# Mutating a minibinder against an XRE family regulator

The starting design is an 81-residue minibinder that meets its target, an XRE family transcriptional regulator from Bacteroidota, with two helices and a small sheet.

Target: MGIELNELHQKVGAELKRMRLLAGFSSYEVFADKNKLSKIQYFKMEKGTNFTLKSLDRILKIHDISIINFFHKFDKEIRTPTNVECGDRIAIVLDSLKQSKLEFSKSIGFSNANQINAILSGRNNISAKLAYQIEKVYPQFKFSWILNGEGEMV

Starting design: MSLLKFSKYDKYEVFDKMEEIGKENREKDGDDLFGFAVEYNGKTINMVLEQDENGDYNLAASPKYKLSYEEKLQLFAQYLQ

Predicted complex (target, then binder):
């Protein structure tokens, strides 16, 4: 129970750092100074060791995000159902190539079908690295389509 | 599809550089987040190189720029030059 709370605090802190970096602040000290925050307390929040809902809300308002939308977005990243759609695209690739899961897996550099099985079952999503490996061996399939379903397959 | 012809790295080599930089950043800062900036069309675009829960590296930028993943790869390749 406490382990789960500590992990949540660390994930929230990492997301605060991510938003700071995307806002163009490589230094947490500069970010804190510009926004009139305690440098020490803000750093602790990024490390996931000390925050209240009030202090979190203050940081989120700097980024123009409500606390409710922050956790809704954060929850969506954890629960996204895109794995099923990704598996469907890989199944289409296999059918197009007339290859077994094992044949396909070996052709793109794996010794077994475990990774492809996990993607086909919806257990894992496809990574950008794997999408690149597929496009490298089978350049007829477009990277953006493999990765996200964006654009044309070929 | 390859990255820009004038890039030091092609698209496939850039993923190796992502892993290298991400690994170095983890050793120095102890987390999976590396922030960088690239100048493009007179704009400063702030980006993050991040490792997902599966250990794979990805590129992020503000959604306001509406960048495709291939465009993010091109910007990262520019940063590497």
């Amino acid at each position: 129970m406490g382990i789960e709370l500590n992990e949540l605090h660390q994930k929230v802190g990492a997301e605060l750092k991510r938003m700071r970096l995307l806002a163009g602040f490589s230094s947490y000290e500069v970010f804190a100074d510009k926004n009139k925050l305690s440098k020490i307390q803000y750093f602790k929040m990024e490390k996931g060791t000390n925050f209240t809902l009030k202090s979190l809300d203050r940081i989120l308002k700097i980024h123009d995000i409500s606390i409710i939308n922050f956790f809704h977005k954060f929850d969506k990243e954890i629960r996204t159902p895109t794995n099923v759609e990704c598996g469907d695209r890989i199944a289409i690739v296999l059918d197009s190539l007339k290859q077994s899961k094992l044949e396909f897996s070996k052709s793109i550099g794996f010794s077994n079908a475990n990774q492809i099985n996990a993607i086909l079952s919806g257990r894992n999503n496809i990574s950008a690295k794997l999408a690149y490996q597929i496009e490298k061996v089978y350049p007829q399939f477009k990277f953006s389509w493999i990765l996200n379903g964006e654009g044309e397959m070929v | 599809m390859s990255l820009l012809k004038f890039s030091k790295y092609d698209k496939y080599e850039v993923f190796d550089k992502m892993e290298e930089i991400g690994k170095e950043n983890r050793e120095k800062d102890g987390d999976d987040l590396f922030g960088f900036a690239v100048e493009y069309n007179g704009k400063t675009i702030n980006m993050v190189l991040e490792q997902d829960e599966n250990g794979d590296y990805n590129l992020a930028a503000s959604p306001k720029y509406k960048l495709s993943y291939e465009e993010k790869l091109q910007l990262f390749a520019q940063y590497l030059q």

The binder's helices lie against target Ala128, Tyr132 and Phe143, while its strands cross the target helix bearing Lys17, Arg18, Leu21 and Leu22. All complexes here are computed models, and the outcomes are predictions drawn from them, not measurements. Each variant is made from the baseline, the best design so far, and compared with it.

## D31Y/N46L

Binder Asp31, in a loop, forms a salt bridge with target Lys17, and Asn46, in strand 2, touches target Leu22 and Gly24. The variant ranks lower. Tyr31 reaches target Lys47 and the Glu46 backbone, while Leu46 shifts toward target Phe25 and Ser26. These contacts may not repay the lost salt bridge.

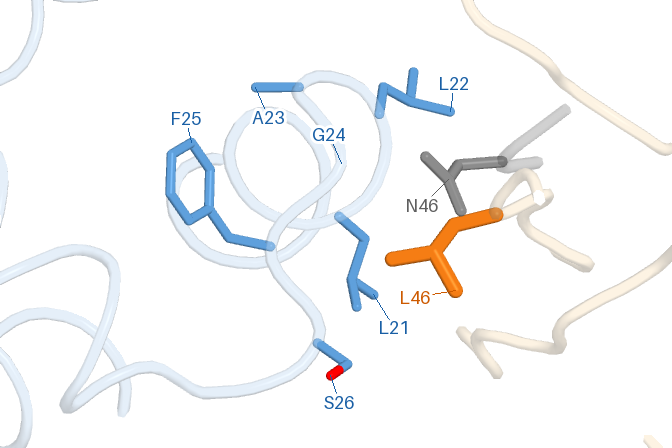
N46L beside target Leu21 through Ser26, with the old side chain gray, the new one orange and target residues blue. Only one of the repeated predictions is pictured each time, with dashes for its possible hydrogen bonds; the text follows the consensus of the predictions, so the two can differ.

## D10T/Y12E

Binder Asp10 has no lasting target contact, while Tyr12, in helix 1, rests against target Tyr132 and Lys136. This pair is predicted to bind better and becomes the baseline. Glu12 still touches Tyr132 and adds a salt bridge to Lys136. Thr10 makes no steady contact, so charge pairing is the likelier cause, though neither mutation is tested alone.

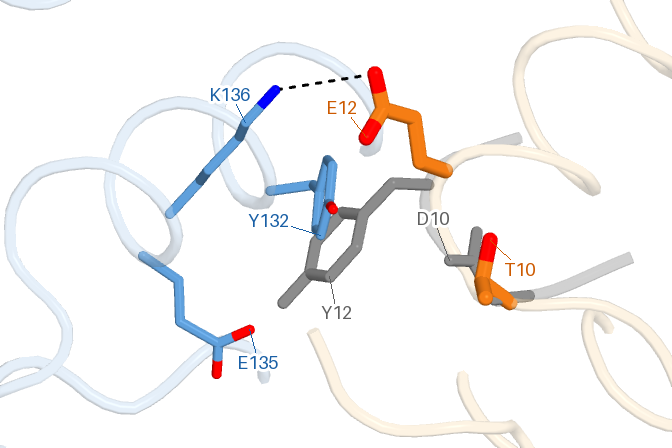
Y12E and D10T, with target Tyr132, Glu135 and Lys136.

## E19H/D31I/A61S/E70K

In the baseline, Glu19 pairs with target Lys129, and Asp31 with target Lys17 and Lys47. Ala61 grazes target Leu22, and Glu70 touches target Phe143. The variant is inferior by the score. Ser61 and Lys70 keep similar contacts, but His19 and Ile31 give up the salt bridges, a plausible cost despite new contacts from binder Asn58.

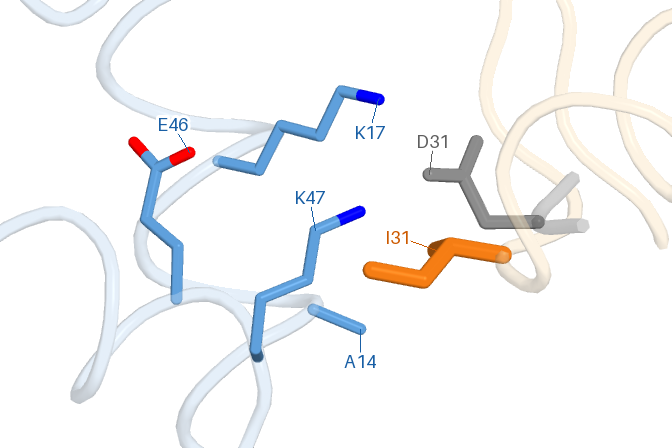
D31I with target Ala14, Lys17, Glu46 and Lys47.

## E12R

Binder Glu12 touches target Tyr132 and pairs with Lys136. With arginine here, the design is expected to be a weaker binder. The Tyr132 contact survives but the salt bridge does not, suggesting that negative charge matters beside this lysine.

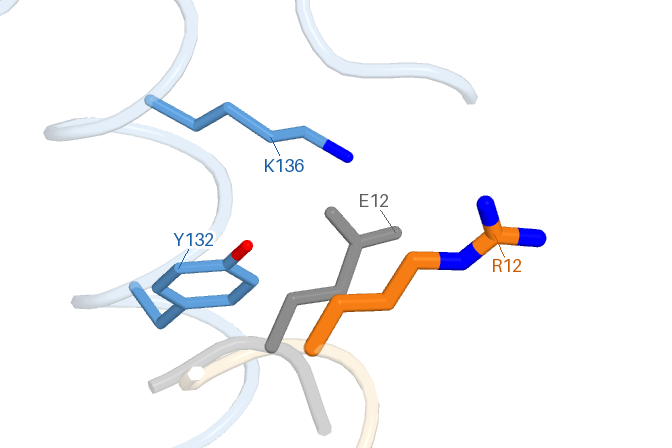
E12R with target Tyr132 and Lys136.

## L33W/E50D

Leu33, in the binder's first strand, sits against target Ala14, Lys17 and Arg18, and Glu50, in strand 2, lies along Arg18 in a salt bridge. The variant ranks far lower. Trp33 loses Lys17, while Asp50 keeps the bridge without the close packing. Either the bulky ring or the shorter acid could be responsible.

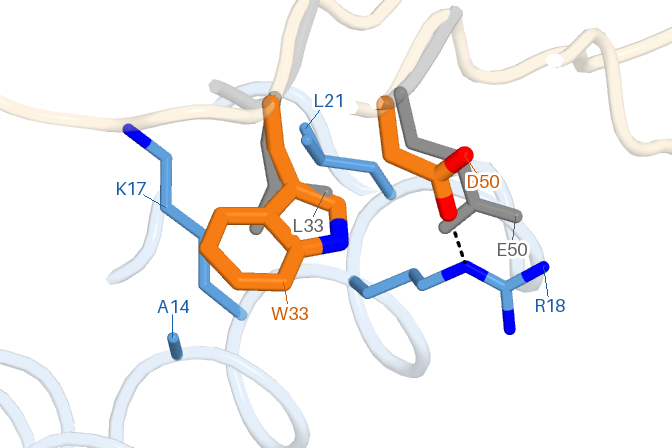
L33W and E50D with target Ala14, Lys17, Arg18 and Leu21.

## E12N/F15I/E50Y/E70M

Binder Glu12 and Glu50 pair with target Lys136 and Arg18. Phe15, in helix 1, nestles among target Ala128, Lys129, Tyr132 and Phe143, the last also touched by Glu70. Predicted binding is much worse. The model cannot place this binder reliably, so no contacts can be read or any single mutation blamed.

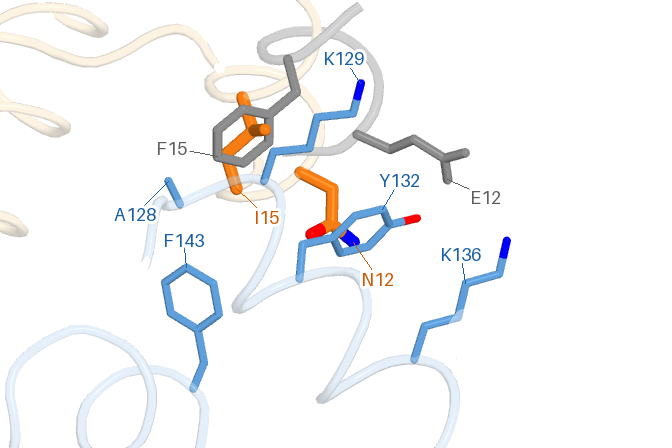
F15I and E12N with target Ala128, Lys129, Tyr132, Lys136 and Phe143.

## E70K

Glu70, in the binder's second helix, touches target Phe143 and, in the starting model, lies near the like-charged target Glu135. The charge reversal ranks lower. Lys70 only brushes Phe143 and gains no salt bridge, so looser packing may be the cost.

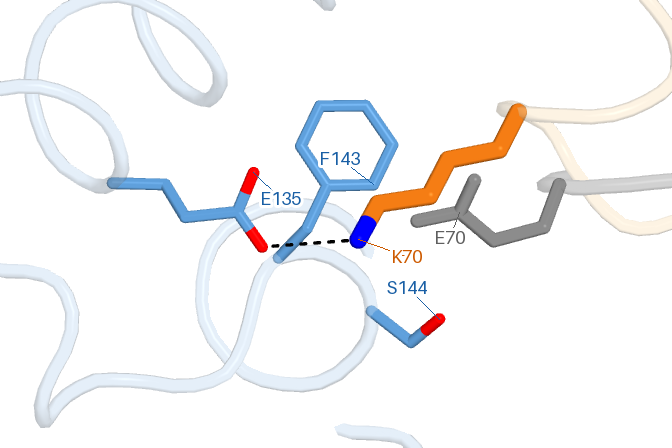
E70K with target Glu135, Phe143 and Ser144.

## D52S

Binder Asp52, in strand 2, only grazes target Ser127. Serine is predicted to bind worse. That contact fades, binder Asn54 loses hydrogen bonds to target Asn124 and Asn125, and Glu50 loosens against target Arg18. Asp52 may help position its neighbors.

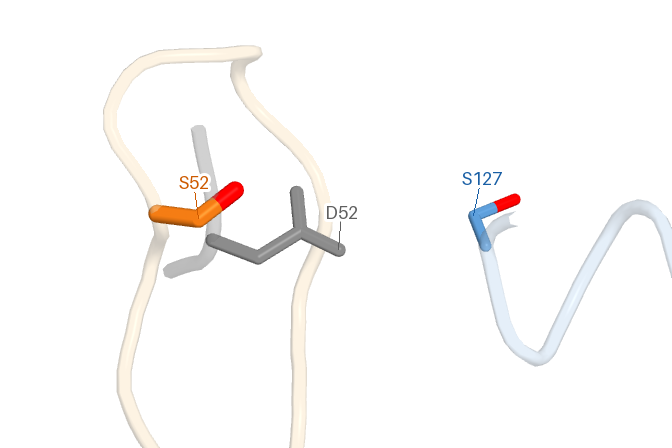
D52S with target Ser127.

## E19R/N58L

Binder Glu19, in helix 1, pairs with target Lys129, while Asn58, in strand 3, lightly touches target Ala128. The variant is expected to be a weaker binder. Neither new residue holds a contact, and Glu12 loses its bridge to target Lys136. Placing a positive charge near Lys129 probably contributes.

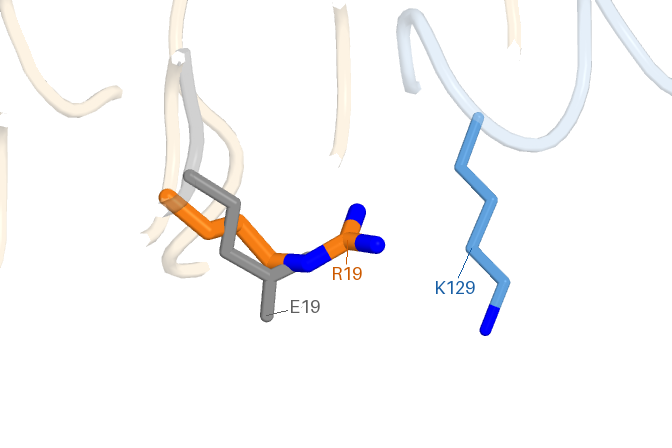
E19R with target Lys129.

## F15Q

The ring of binder Phe15 contacts target Ala128, Lys129, Tyr132 and Phe143. Glutamine ranks far lower. It retains only Lys129, and although binder Tyr69 and Glu70 now reach Tyr132, a polar side chain apparently cannot replace the ring in this largely hydrophobic patch.

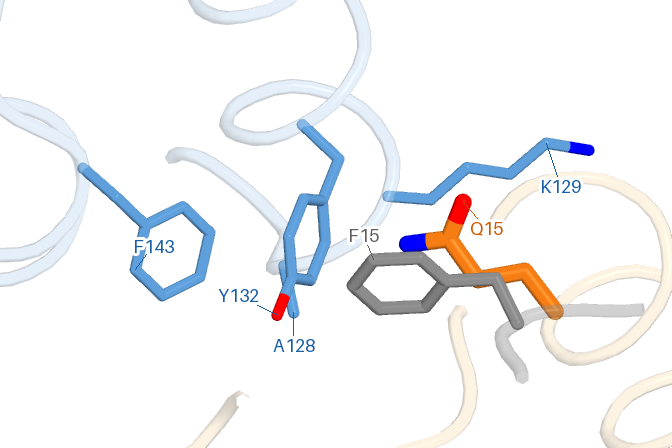
F15Q with target Ala128, Lys129, Tyr132 and Phe143.

## E53D

Binder Glu53, in a loop, skims target Asn125. The variant ranks about level with the baseline, which is retained. Asp53 has no lasting contact, suggesting that the original one contributes little.

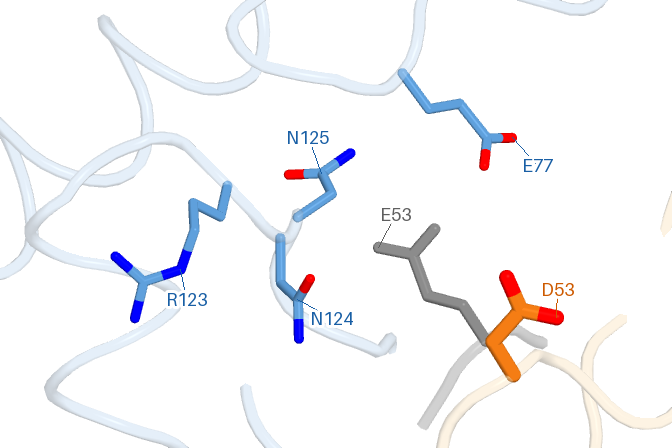
E53D with target Glu77, Arg123, Asn124 and Asn125.

## L33F/E50K

Binder Leu33 covers target Ala14, Lys17 and Arg18, and Glu50 pairs with Arg18. This combination is far inferior by the score. Phe33 keeps leucine's contacts and adds target Leu21, whereas Lys50 disengages. Replacing attraction to Arg18 with like charge is the likelier cause.

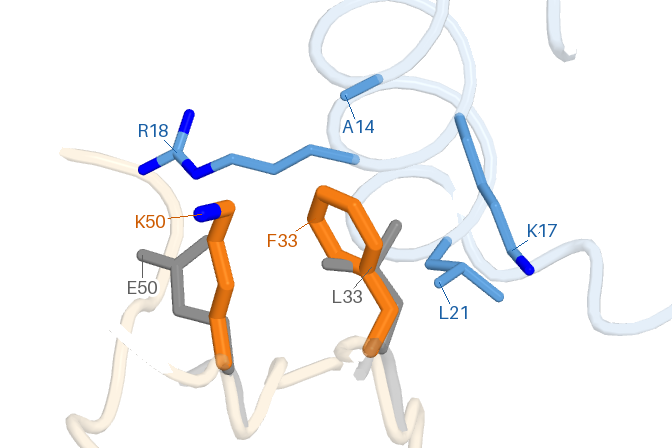
L33F and E50K with target Ala14, Lys17, Arg18 and Leu21.

## D31E/E50Y

Binder Asp31 bridges target Lys17 and Lys47, while Glu50 bridges target Arg18. The variant is predicted to bind much worse. Glu31 pairs only with Lys17, and Tyr50 lies against Arg18 without offering a charge. Packing alone appears insufficient there, although both mutations may contribute.

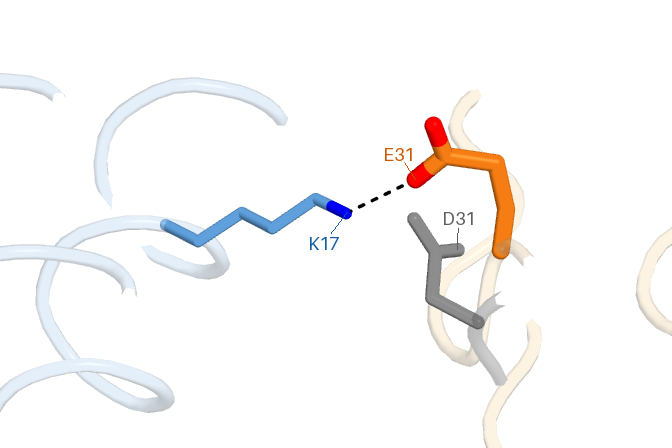
D31E with target Lys17, the old binder laid onto the new pose.

## L33M

Binder Leu33 contacts target Ala14, Lys17 and Arg18. With methionine, the design ranks higher and becomes the baseline. Met33 keeps these partners and extends to target Leu21, while binder Asn46 gains a hydrogen bond to the target's Leu22 backbone. A flexible, unbranched chain seems to fit well enough to outweigh some losses, including Asp31's bridge to target Lys47.

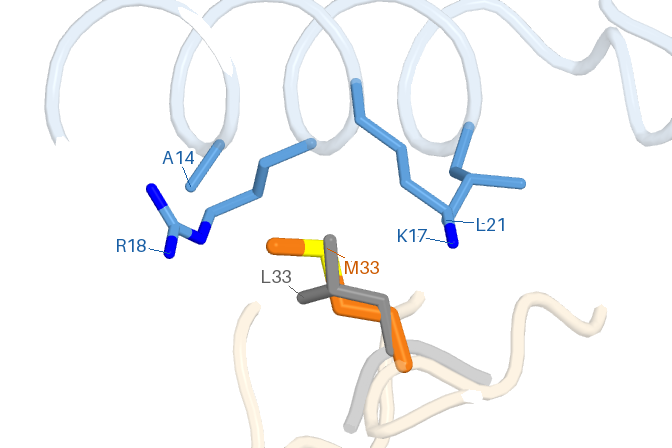
L33M with target Ala14, Lys17, Arg18 and Leu21.

## E12S/Q51K/K72A/L73M

Binder Glu12 engages target Tyr132 and Lys136, Leu73 brushes target Phe143, and Gln51 and Lys72 make no steady contact. The variant is expected to be a much weaker binder. None of the new residues holds the target, and the pose shifts, separating binder Lys11 from target Tyr132 and Glu135, and Phe15 from Ala128. Losing Glu12 may help unseat helix 1.

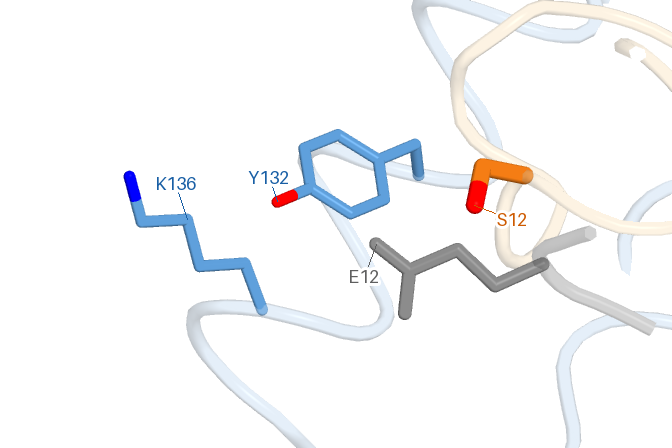
E12S with target Tyr132 and Lys136.

## E50Y/S62T

Binder Glu50 pairs with target Arg18, and Ser62, in a loop, grazes target Leu22. The variant ranks far lower. Thr62 gains a hydrogen bond to the Leu22 backbone, but Tyr50 scarcely reaches Arg18. The missing salt bridge is again the likely cost.

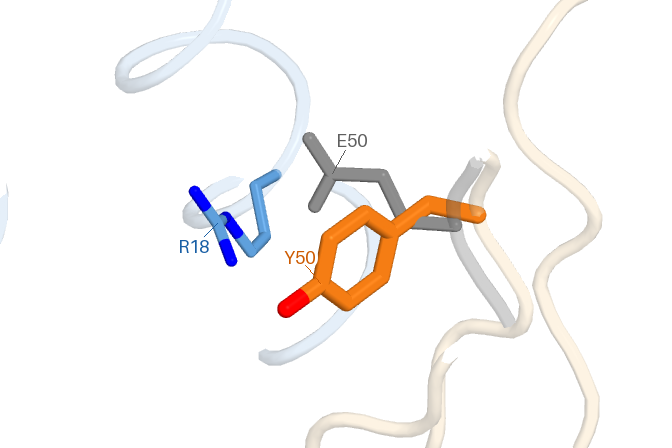
E50Y with target Arg18.

## Q51L/N54Y/A60I/S62N

Binder Gln51 has no lasting contact, Asn54 brushes target Asn124 from a loop, and Ala60, in strand 3, and Ser62 skim target Leu22. The variant is superior by the score and is carried forward. Tyr54 now rests on Asn124, Ile60 reaches target Arg18, and binder Asp56 hydrogen-bonds to target Ser127. Leu51 and Asn62 add no contacts. The larger residues at 54 and 60 plausibly fill gaps, but their effects are not isolated.

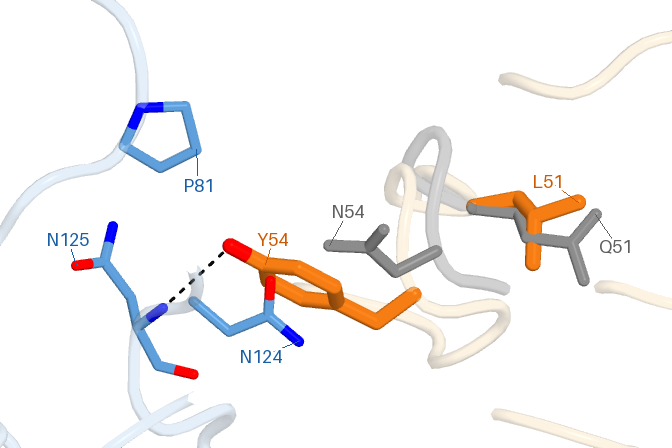
N54Y and Q51L, with target Pro81, Asn124 and Asn125.

## The final design

The best design carries D10T/Y12E/L33M/Q51L/N54Y/A60I/S62N. It is predicted to bind far better than the start, with a confidently modeled interface.

Final design: MSLLKFSKYTKEEVFDKMEEIGKENREKDGDDMFGFAVEYNGKTINMVLELDEYGDYNLIANPKYKLSYEEKLQLFAQYLQ

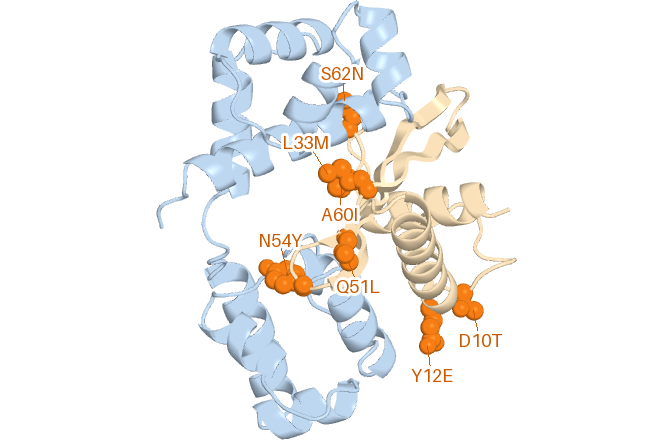
The final complex, with the target pale blue, the binder pale orange and side chains that differ from the start as orange spheres.

## What this target wants

The predictions favor hydrophobic contacts bordered by acids. Binder Phe15 supplies an aromatic ring against target Ala128 and Tyr132, with Tyr69 nearby on target Phe143 and Leu147. On the sheet, flexible Met33 and Val48 cover target Leu21 and its neighbors. Tyr54 and Ile60 extend the packing, though they are supported only as part of a group.

The target's basic residues favor acidic partners: binder Glu12 for Lys136, Glu19 for Lys129, Asp31 for Lys17 and Glu50 for Arg18. Every variant replacing Glu50 ranks far lower, even with aspartate, although each carries other mutations too. Binder Lys11 supplies the opposite charge for target Glu135.

The predictions argue against removing or reversing those acidic charges, putting glutamine at 15, or substituting lysine at 70. They also favor keeping Asp52, even though its direct contact with the target is slight.